A binding site that mixes small hydrophobic side chains with acids, bases and amides poses an awkward chemical problem: the binder has to cover the greasy parts without burying polar groups that are left with no partner. Here the site is a largely helical face of a bacterial disulfide oxidoreductase, and the binder is an antibody Fv. All structures and effects described are computed, and none has been measured by experiment.

Target: MKIEKNMTIAQLIQSRPESVSVLLGNGMGCIGCPASQAETIEQASLVHGIDLERLMKELKDNSDEGAAE

Starting Fv: VH: QVQLVQSGAEVKETGESLNISCKVSGNRFKYISISWVRQMPGNGLEWMGRISINYGTINYRPSFQGHVTISADKSTSTAYLQWRSLKASDTAMYYCARETVLKPDRPGRGWGLDIWGQGTMVTVSS VL: EIVMTQSPLTLPVTPGAPASISCRSSQSLLILGLLDLLDWYLQKPGQSPQLLIYLGSNRASGVPDRFSGSGSGTDFTLKISRVEAEDVGVYYCMQLLSGKDFGQGTRLEIK

In silico complex, binder last:
Amino acid sequence: MKIEKNMTIAQLIQSRPESVSVLLGNGMGCIGCPASQAETIEQASLVHGIDLERLMKELKDNSDEGAAE
Amino acid sequence: QVQLVQSGAEVKETGESLNISCKVSGNRFKYISISWVRQMPGNGLEWMGRISINYGTINYRPSFQGHVTISADKSTSTAYLQWRSLKASDTAMYYCARETVLKPDRPGRGWGLDIWGQGTMVTVSS
Amino acid sequence: EIVMTQSPLTLPVTPGAPASISCRSSQSLLILGLLDLLDWYLQKPGQSPQLLIYLGSNRASGVPDRFSGSGSGTDFTLKISRVEAEDVGVYYCMQLLSGKDFGQGTRLEIK
């Protein structure tokens, strides 16, 4: 599944559990909270004051493009 | 394969500064996250903080915030742990460790500290 | 900070016998009813730590199948079905939900 800004945090974690490390590293410490899990990546970046483009690149680099060889 | 090679052992006095390093070699991933772990003599493991080398995002355990500085040099793929003024209680072994990067086609797989450096022994005398 | 409590702190085992180590967290490590953010590490004498088990129950690459992890939420168990001399060392659990916190360690000894 491609990582896209309109995915919810829950969808992201369910499809790509490795993303949890990136989310926590960017100060999204409430990923255990149901309300936060229902937000899209874009919405979560706004709520937490995170640069969306940097977050998206970090998530993708950690997953498909940066995965183990 | 990927290796984490740490700088050599240090013998210092209280009040001195110190910078120790952890160089990542053999890595081809764009995302590299390095944690620092302290082990005081005769004691267990203690996570100090982490850095995303290529993006500079840093997290500290609150008890280490302001006591140490974690940094990285993207061009050399090197993470650093720095003290401005060492205390005798800083005597410890310091490990760096890479956080696991998972393939997206393996659901239920997590991450952890899968590759560790050899450790840097720091001895601080008063 | 999540408090990680291991028991026992010292575990003497006869070679070939099973061993079991308990790890309890001060809060649930389970997210989405799906992922337990709990790892197990072994530090053999004189060595750097090594990853054994990730996400509660998954063996890391190269780890023998005599090692298994189980449990969920706040209670986790590491089992060794038949202890060998090379298994001597200190075993740590570690949570990954909120920063990282290690348990205090369990020293496995051959008696």

Numbering runs sequentially along each chain rather than following an antibody scheme. Each candidate carries one replacement and is compared with the reference, the best design so far.

With heavy-chain glycine 108 to tyrosine, predicted binding stays level. Neither residue makes a lasting contact from this spot in CDR-H3, so the added ring finds no partner. A few contacts elsewhere lapse, including light-chain Leu35 against target Pro17, and the starting design remains the reference.

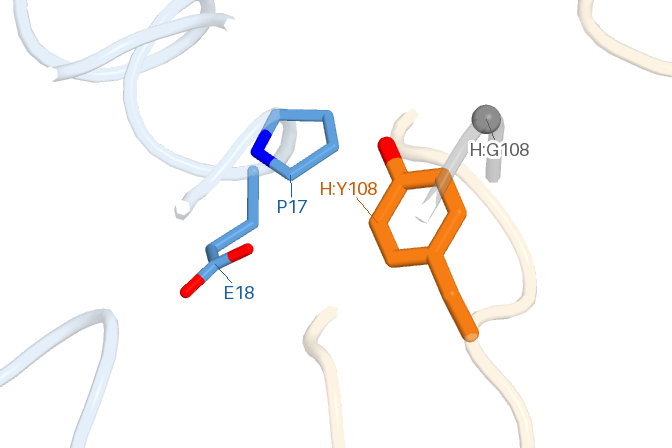
Heavy-chain glycine 108 to tyrosine near target Pro17 and Glu18, with the old binder overlaid on the new pose (old side chain gray, new orange, target blue). Only one of the repeated predictions is pictured each time, with dashes for its possible hydrogen bonds; the discussion ignores those that don't recur across predictions.

Light-chain leucine 32 to isoleucine is probably indistinguishable from the reference in modelled binding. In CDR-L1, the leucine rests on target Ala10, Ile13 and Gln37. Isoleucine trades Ala10 for Gln14, which light-chain Leu34 stops touching, so the contacts seem mostly redistributed. Leucine stays.

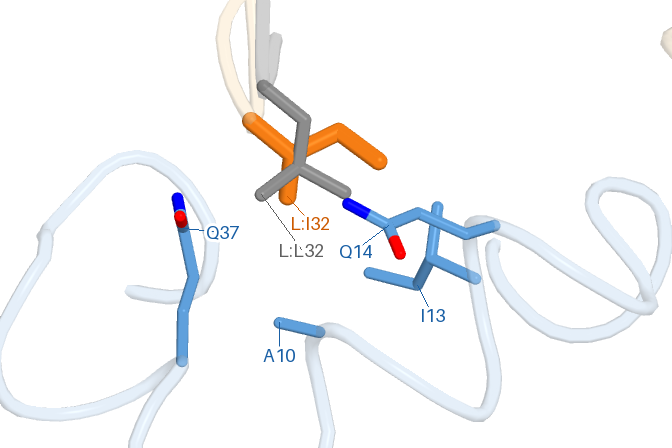
Light-chain leucine 32 to isoleucine, with target Ala10, Ile13, Gln14 and Gln37.

Light-chain leucine 32 to valine against the reference is a predicted tie. Although shorter, valine keeps all three of leucine's partners and adds target Gln14. This patch appears to accept branched aliphatic side chains without much regard for their shape, and the reference is unchanged.

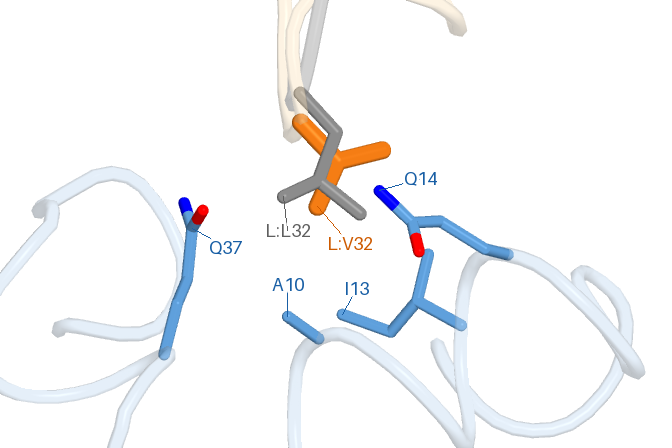
Light-chain leucine 32 to valine, with target Ala10, Ile13, Gln14 and Gln37.

For light-chain lysine 100 to proline, predicted binding goes up sharply. Neither residue holds a contact with the target from this CDR-L3 position. The differences appear across the Fv: heavy-chain Ser52 gains a hydrogen bond to target Glu58 and heavy-chain Tyr55 reaches target Arg54, while heavy-chain Glu99 loses its hydrogen bond to target Ser21. Proline restricts the backbone and may settle the loop in a way that improves the whole fit, though that is an inference. This candidate becomes the reference.

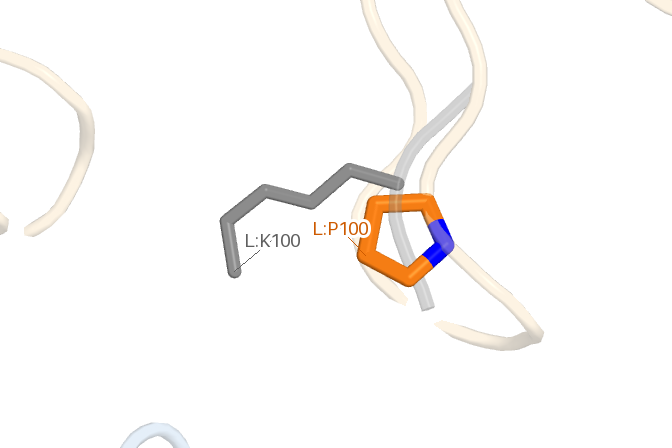
Light-chain lysine 100 to proline, with the old binder overlaid on the new pose and no target residue near enough to draw.

Given heavy-chain tryptophan 111 to phenylalanine, expected binding drops. The CDR-H3 indole lies against target Val20 and Ser21, whereas phenylalanine holds neither in this model, and the bond from heavy-chain Ser52 to target Glu58 also goes. A smaller ring with no polar group may suit this partly polar spot less well, so tryptophan is kept.

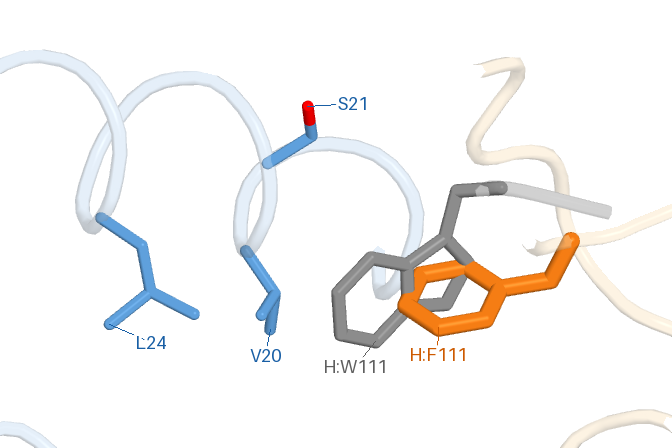
Heavy-chain tryptophan 111 to phenylalanine, with target Val20, Ser21 and Leu24.

Heavy-chain tryptophan 111 to tyrosine is expected to bind about as well as the reference. Tyrosine gives up target Val20 but stays against Ser21. Like tryptophan, it reaches farther than phenylalanine and carries a polar group, either of which could account for the tolerance. The reference stands.

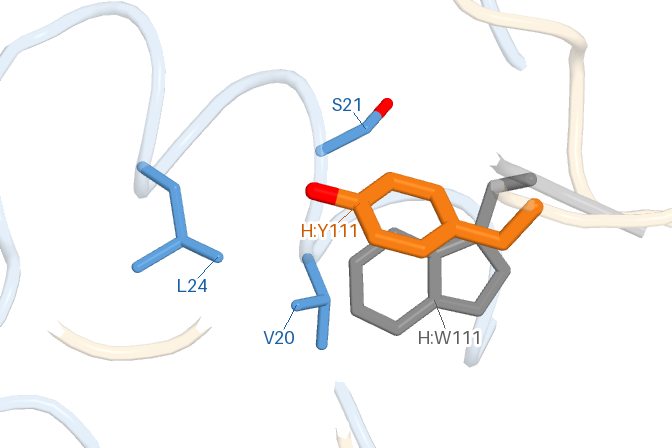
Heavy-chain tryptophan 111 to tyrosine, with target Val20, Ser21 and Leu24.

Heavy-chain tyrosine 55 to arginine leaves a large predicted advantage with the reference. The CDR-H2 tyrosine spreads over target Arg54, Lys57, Glu58 and Asp61 and hydrogen-bonds to Asp61. Arginine forms salt bridges with both acids but packs only against Glu58, and heavy-chain Tyr31 loses target Val22 and Asn62. Exposed salt bridges apparently cannot make up for the ring's broad coverage, especially with two target bases nearby.

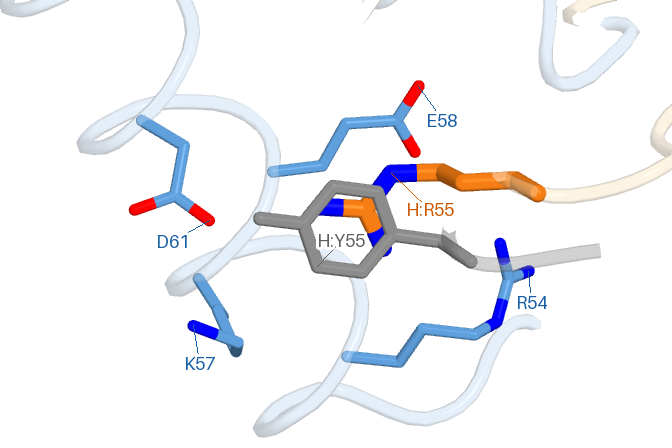
Heavy-chain tyrosine 55 to arginine, with target Arg54, Lys57, Glu58 and Asp61.

With heavy-chain arginine 109 to lysine, computed binding goes up. Both residues form a salt bridge from CDR-H3 to target Glu18, but lysine also packs against that glutamate. The closer fit seems to outweigh a new approach to the like charge of target Arg16. Heavy-chain Lys109 joins light-chain Pro100 in the reference.

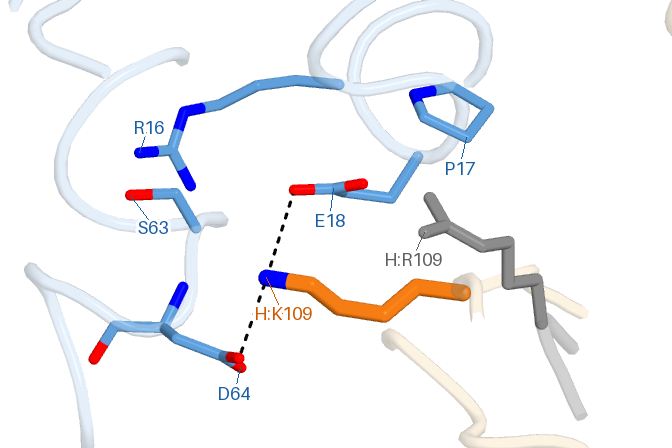
Heavy-chain arginine 109 to lysine, with target Arg16, Pro17, Glu18, Ser63 and Asp64.

Predicted binding falls with heavy-chain tryptophan 111 to serine. In the updated reference the indole covers target Pro17, Glu18, Val20 and Ser21, and serine retains none of them. Heavy-chain Lys109 also lets go of target Glu18, suggesting that the ring helps position its neighbor. A hydroxyl without the bulk is no substitute here.

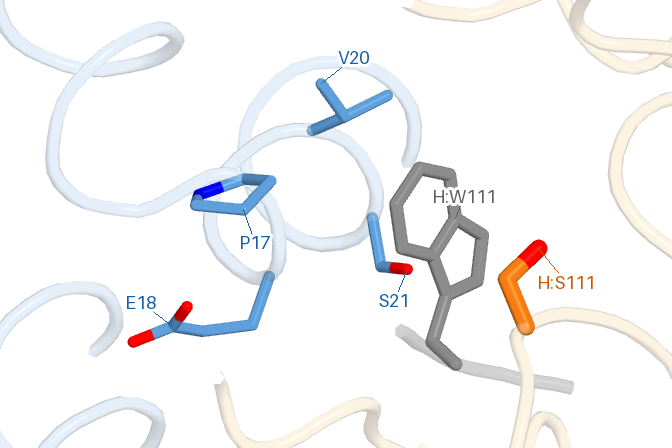
Heavy-chain tryptophan 111 to serine, with target Pro17, Glu18, Val20 and Ser21.

Heavy-chain tyrosine 31 to phenylalanine is predicted to bind more loosely than the reference. From CDR-H1, tyrosine touches target Val22, Glu58, Asp61 and Asn62. Removing its hydroxyl preserves Val22 and Asn62 but loses both acids, and heavy-chain Asn59 drops its bond to the backbone of target Leu24. The hydroxyl may help seat the ring by the acids, although it shows no steady hydrogen bond of its own.

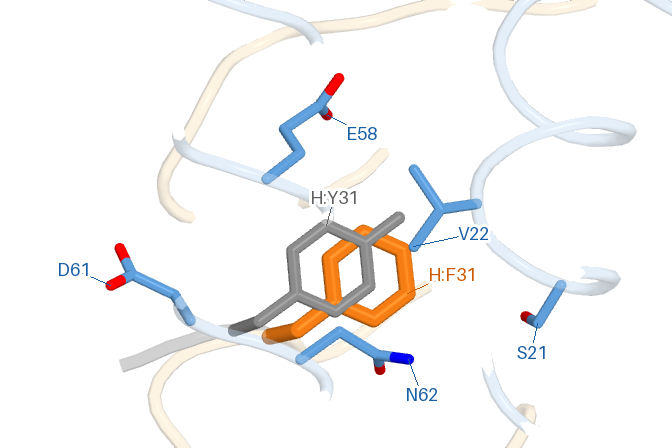
Heavy-chain tyrosine 31 to phenylalanine, with target Ser21, Val22, Glu58, Asp61 and Asn62.

For heavy-chain threonine 57 to valine, the predicted advantage lies with the reference. This CDR-H2 threonine sits against target Asn26 and hydrogen-bonds to Arg54 and Glu58. Valine is nearly the same shape and touches Asn26 and Arg54, but can form neither bond, and heavy-chain Ser52 loses Glu58 too. The comparison points fairly directly to the threonine hydroxyl.

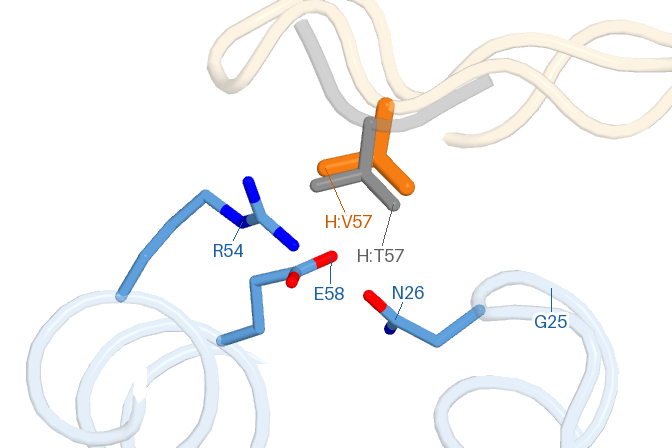
Heavy-chain threonine 57 to valine, with target Gly25, Asn26, Arg54 and Glu58.

With heavy-chain tyrosine 31 to arginine, modelled binding goes down. Arginine keeps much of the packing, forms a salt bridge with target Glu58 and hydrogen-bonds to target Ser21. However, heavy-chain Arg50 and Asn59 lose their bonds to the target backbone at Ser21 and Leu24, respectively. The new polar contacts seem to come at the expense of existing ones.

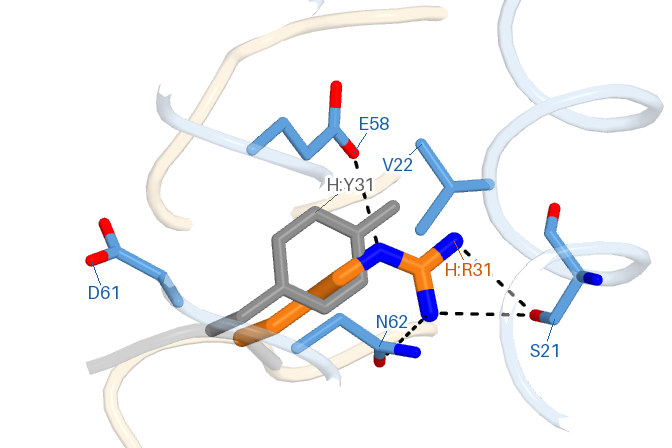
Heavy-chain tyrosine 31 to arginine, with target Ser21, Val22, Glu58, Asp61 and Asn62.

Expected binding drops steeply with heavy-chain threonine 57 to methionine. The longer side chain touches target Asn26 and Arg54 but forfeits both hydrogen bonds. Farther off, heavy-chain Lys109 loses its salt bridge and light-chain Leu97 leaves target Ile31. Extra bulk may be shifting the pose on top of the missing hydroxyl.

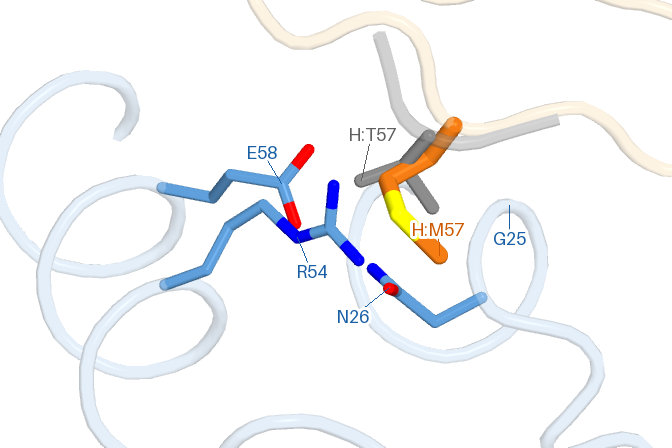
Heavy-chain threonine 57 to methionine, with target Gly25, Asn26, Arg54 and Glu58.

Heavy-chain tryptophan 111 to phenylalanine, now in the Lys109 background, is predicted to be looser than the reference. This time phenylalanine keeps all four of the indole's partners, so its own contacts do not explain the decline. One possible clue is that heavy-chain Lys109 no longer packs against target Glu18.

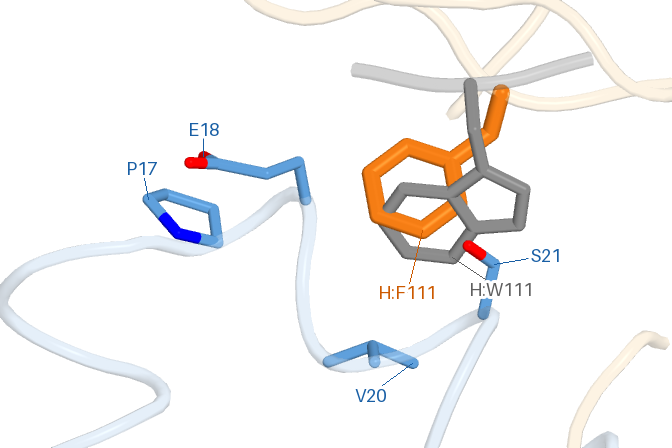
Heavy-chain tryptophan 111 to phenylalanine, with target Pro17, Glu18, Val20 and Ser21.

Between heavy-chain tyrosine 31 to methionine and the reference, the prediction favors the reference. Methionine keeps target Asp61 and Asn62 but leaves Val22 and Glu58 for Glu65, where it adds a backbone hydrogen bond. Heavy-chain Arg50 and Ser52 lose their bonds to target Ser21 and Glu58. A flexible chain seems unable to bridge the site as the ring does.

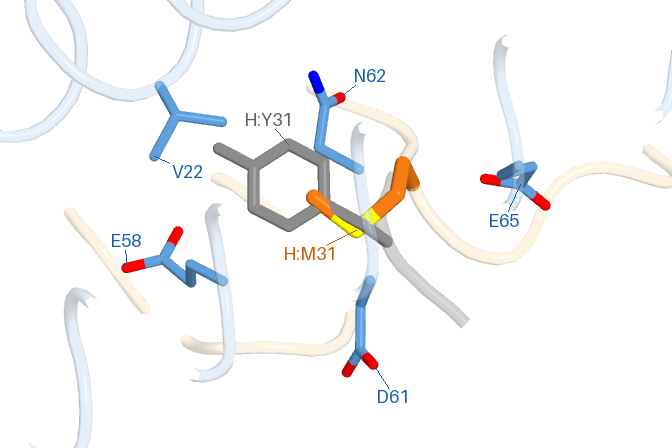
Heavy-chain tyrosine 31 to methionine, with target Val22, Glu58, Asp61, Asn62 and Glu65.

For heavy-chain threonine 57 to isoleucine, predicted binding goes down markedly. Isoleucine touches target Asn26 and Arg54 with neither of threonine's hydrogen bonds, while heavy-chain Tyr55 loses Arg54 and light-chain Leu97 loses target Ile31. Both larger replacements fare worse than valine, which suggests that room is limited here.

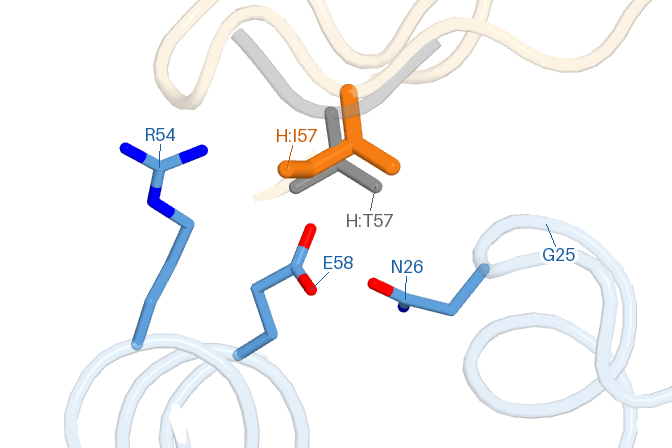
Heavy-chain threonine 57 to isoleucine, with target Gly25, Asn26, Arg54 and Glu58.

Given heavy-chain tyrosine 31 to leucine, computed binding falls a long way. Of tyrosine's partners only target Asn62 remains, alongside a new backbone hydrogen bond to Glu65. Heavy-chain Arg50 and Ser52 again lose their bonds, and heavy-chain Lys30 pairs with target Asp61 but approaches the like-charged Lys57. Leucine probably lacks both the reach and the polarity for this position.

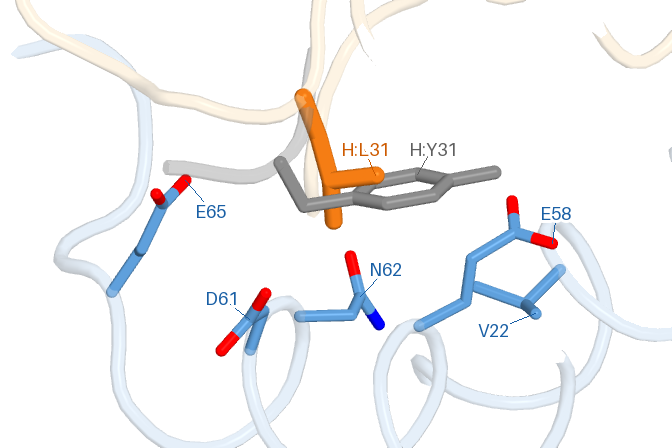
Heavy-chain tyrosine 31 to leucine, with target Val22, Glu58, Asp61, Asn62 and Glu65.

The best design overall carries light-chain lysine 100 to proline and heavy-chain arginine 109 to lysine. It is predicted to bind far better than the starting Fv, with a confidently modelled interface.

Final Fv: VH: QVQLVQSGAEVKETGESLNISCKVSGNRFKYISISWVRQMPGNGLEWMGRISINYGTINYRPSFQGHVTISADKSTSTAYLQWRSLKASDTAMYYCARETVLKPDRPGKGWGLDIWGQGTMVTVSS VL: EIVMTQSPLTLPVTPGAPASISCRSSQSLLILGLLDLLDWYLQKPGQSPQLLIYLGSNRASGVPDRFSGSGSGTDFTLKISRVEAEDVGVYYCMQLLSGPDFGQGTRLEIK

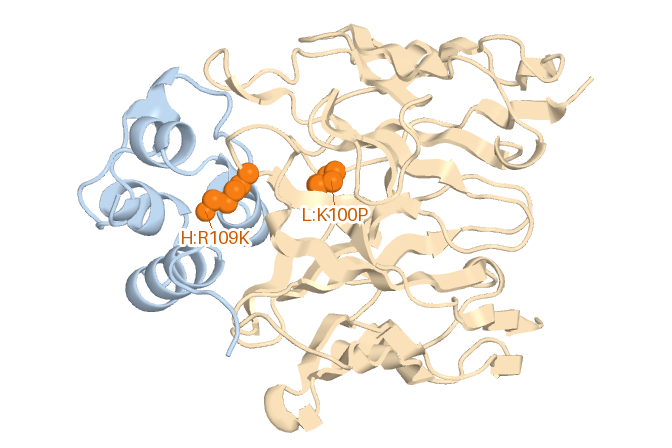
The final complex, with the target pale blue, the binder pale orange and the side chains that differ from the start as orange spheres.

Against the charged helix running from target Arg54 to Asn62, the predictions favor neutral side chains with hydroxyls: tyrosines at heavy-chain 31 and 55 for broad coverage, and a compact threonine at 57 for hydrogen bonds, supported by Ser52. They disfavor arginine in place of either tyrosine, despite the salt bridges, and nonpolar replacements at 31 or 57.

Over target Pro17 to Ser21, they favor tryptophan at heavy-chain 111 over phenylalanine or serine, with tyrosine tying in the one background tested, and lysine over arginine at heavy-chain 109 beside target Glu18. The light-chain CDR-L1 leucines supply hydrophobic cover, and position 32 takes isoleucine or valine about equally well. Finally, the predictions favor proline at light-chain 100, which seems to help the rest of the Fv fit the target without touching it.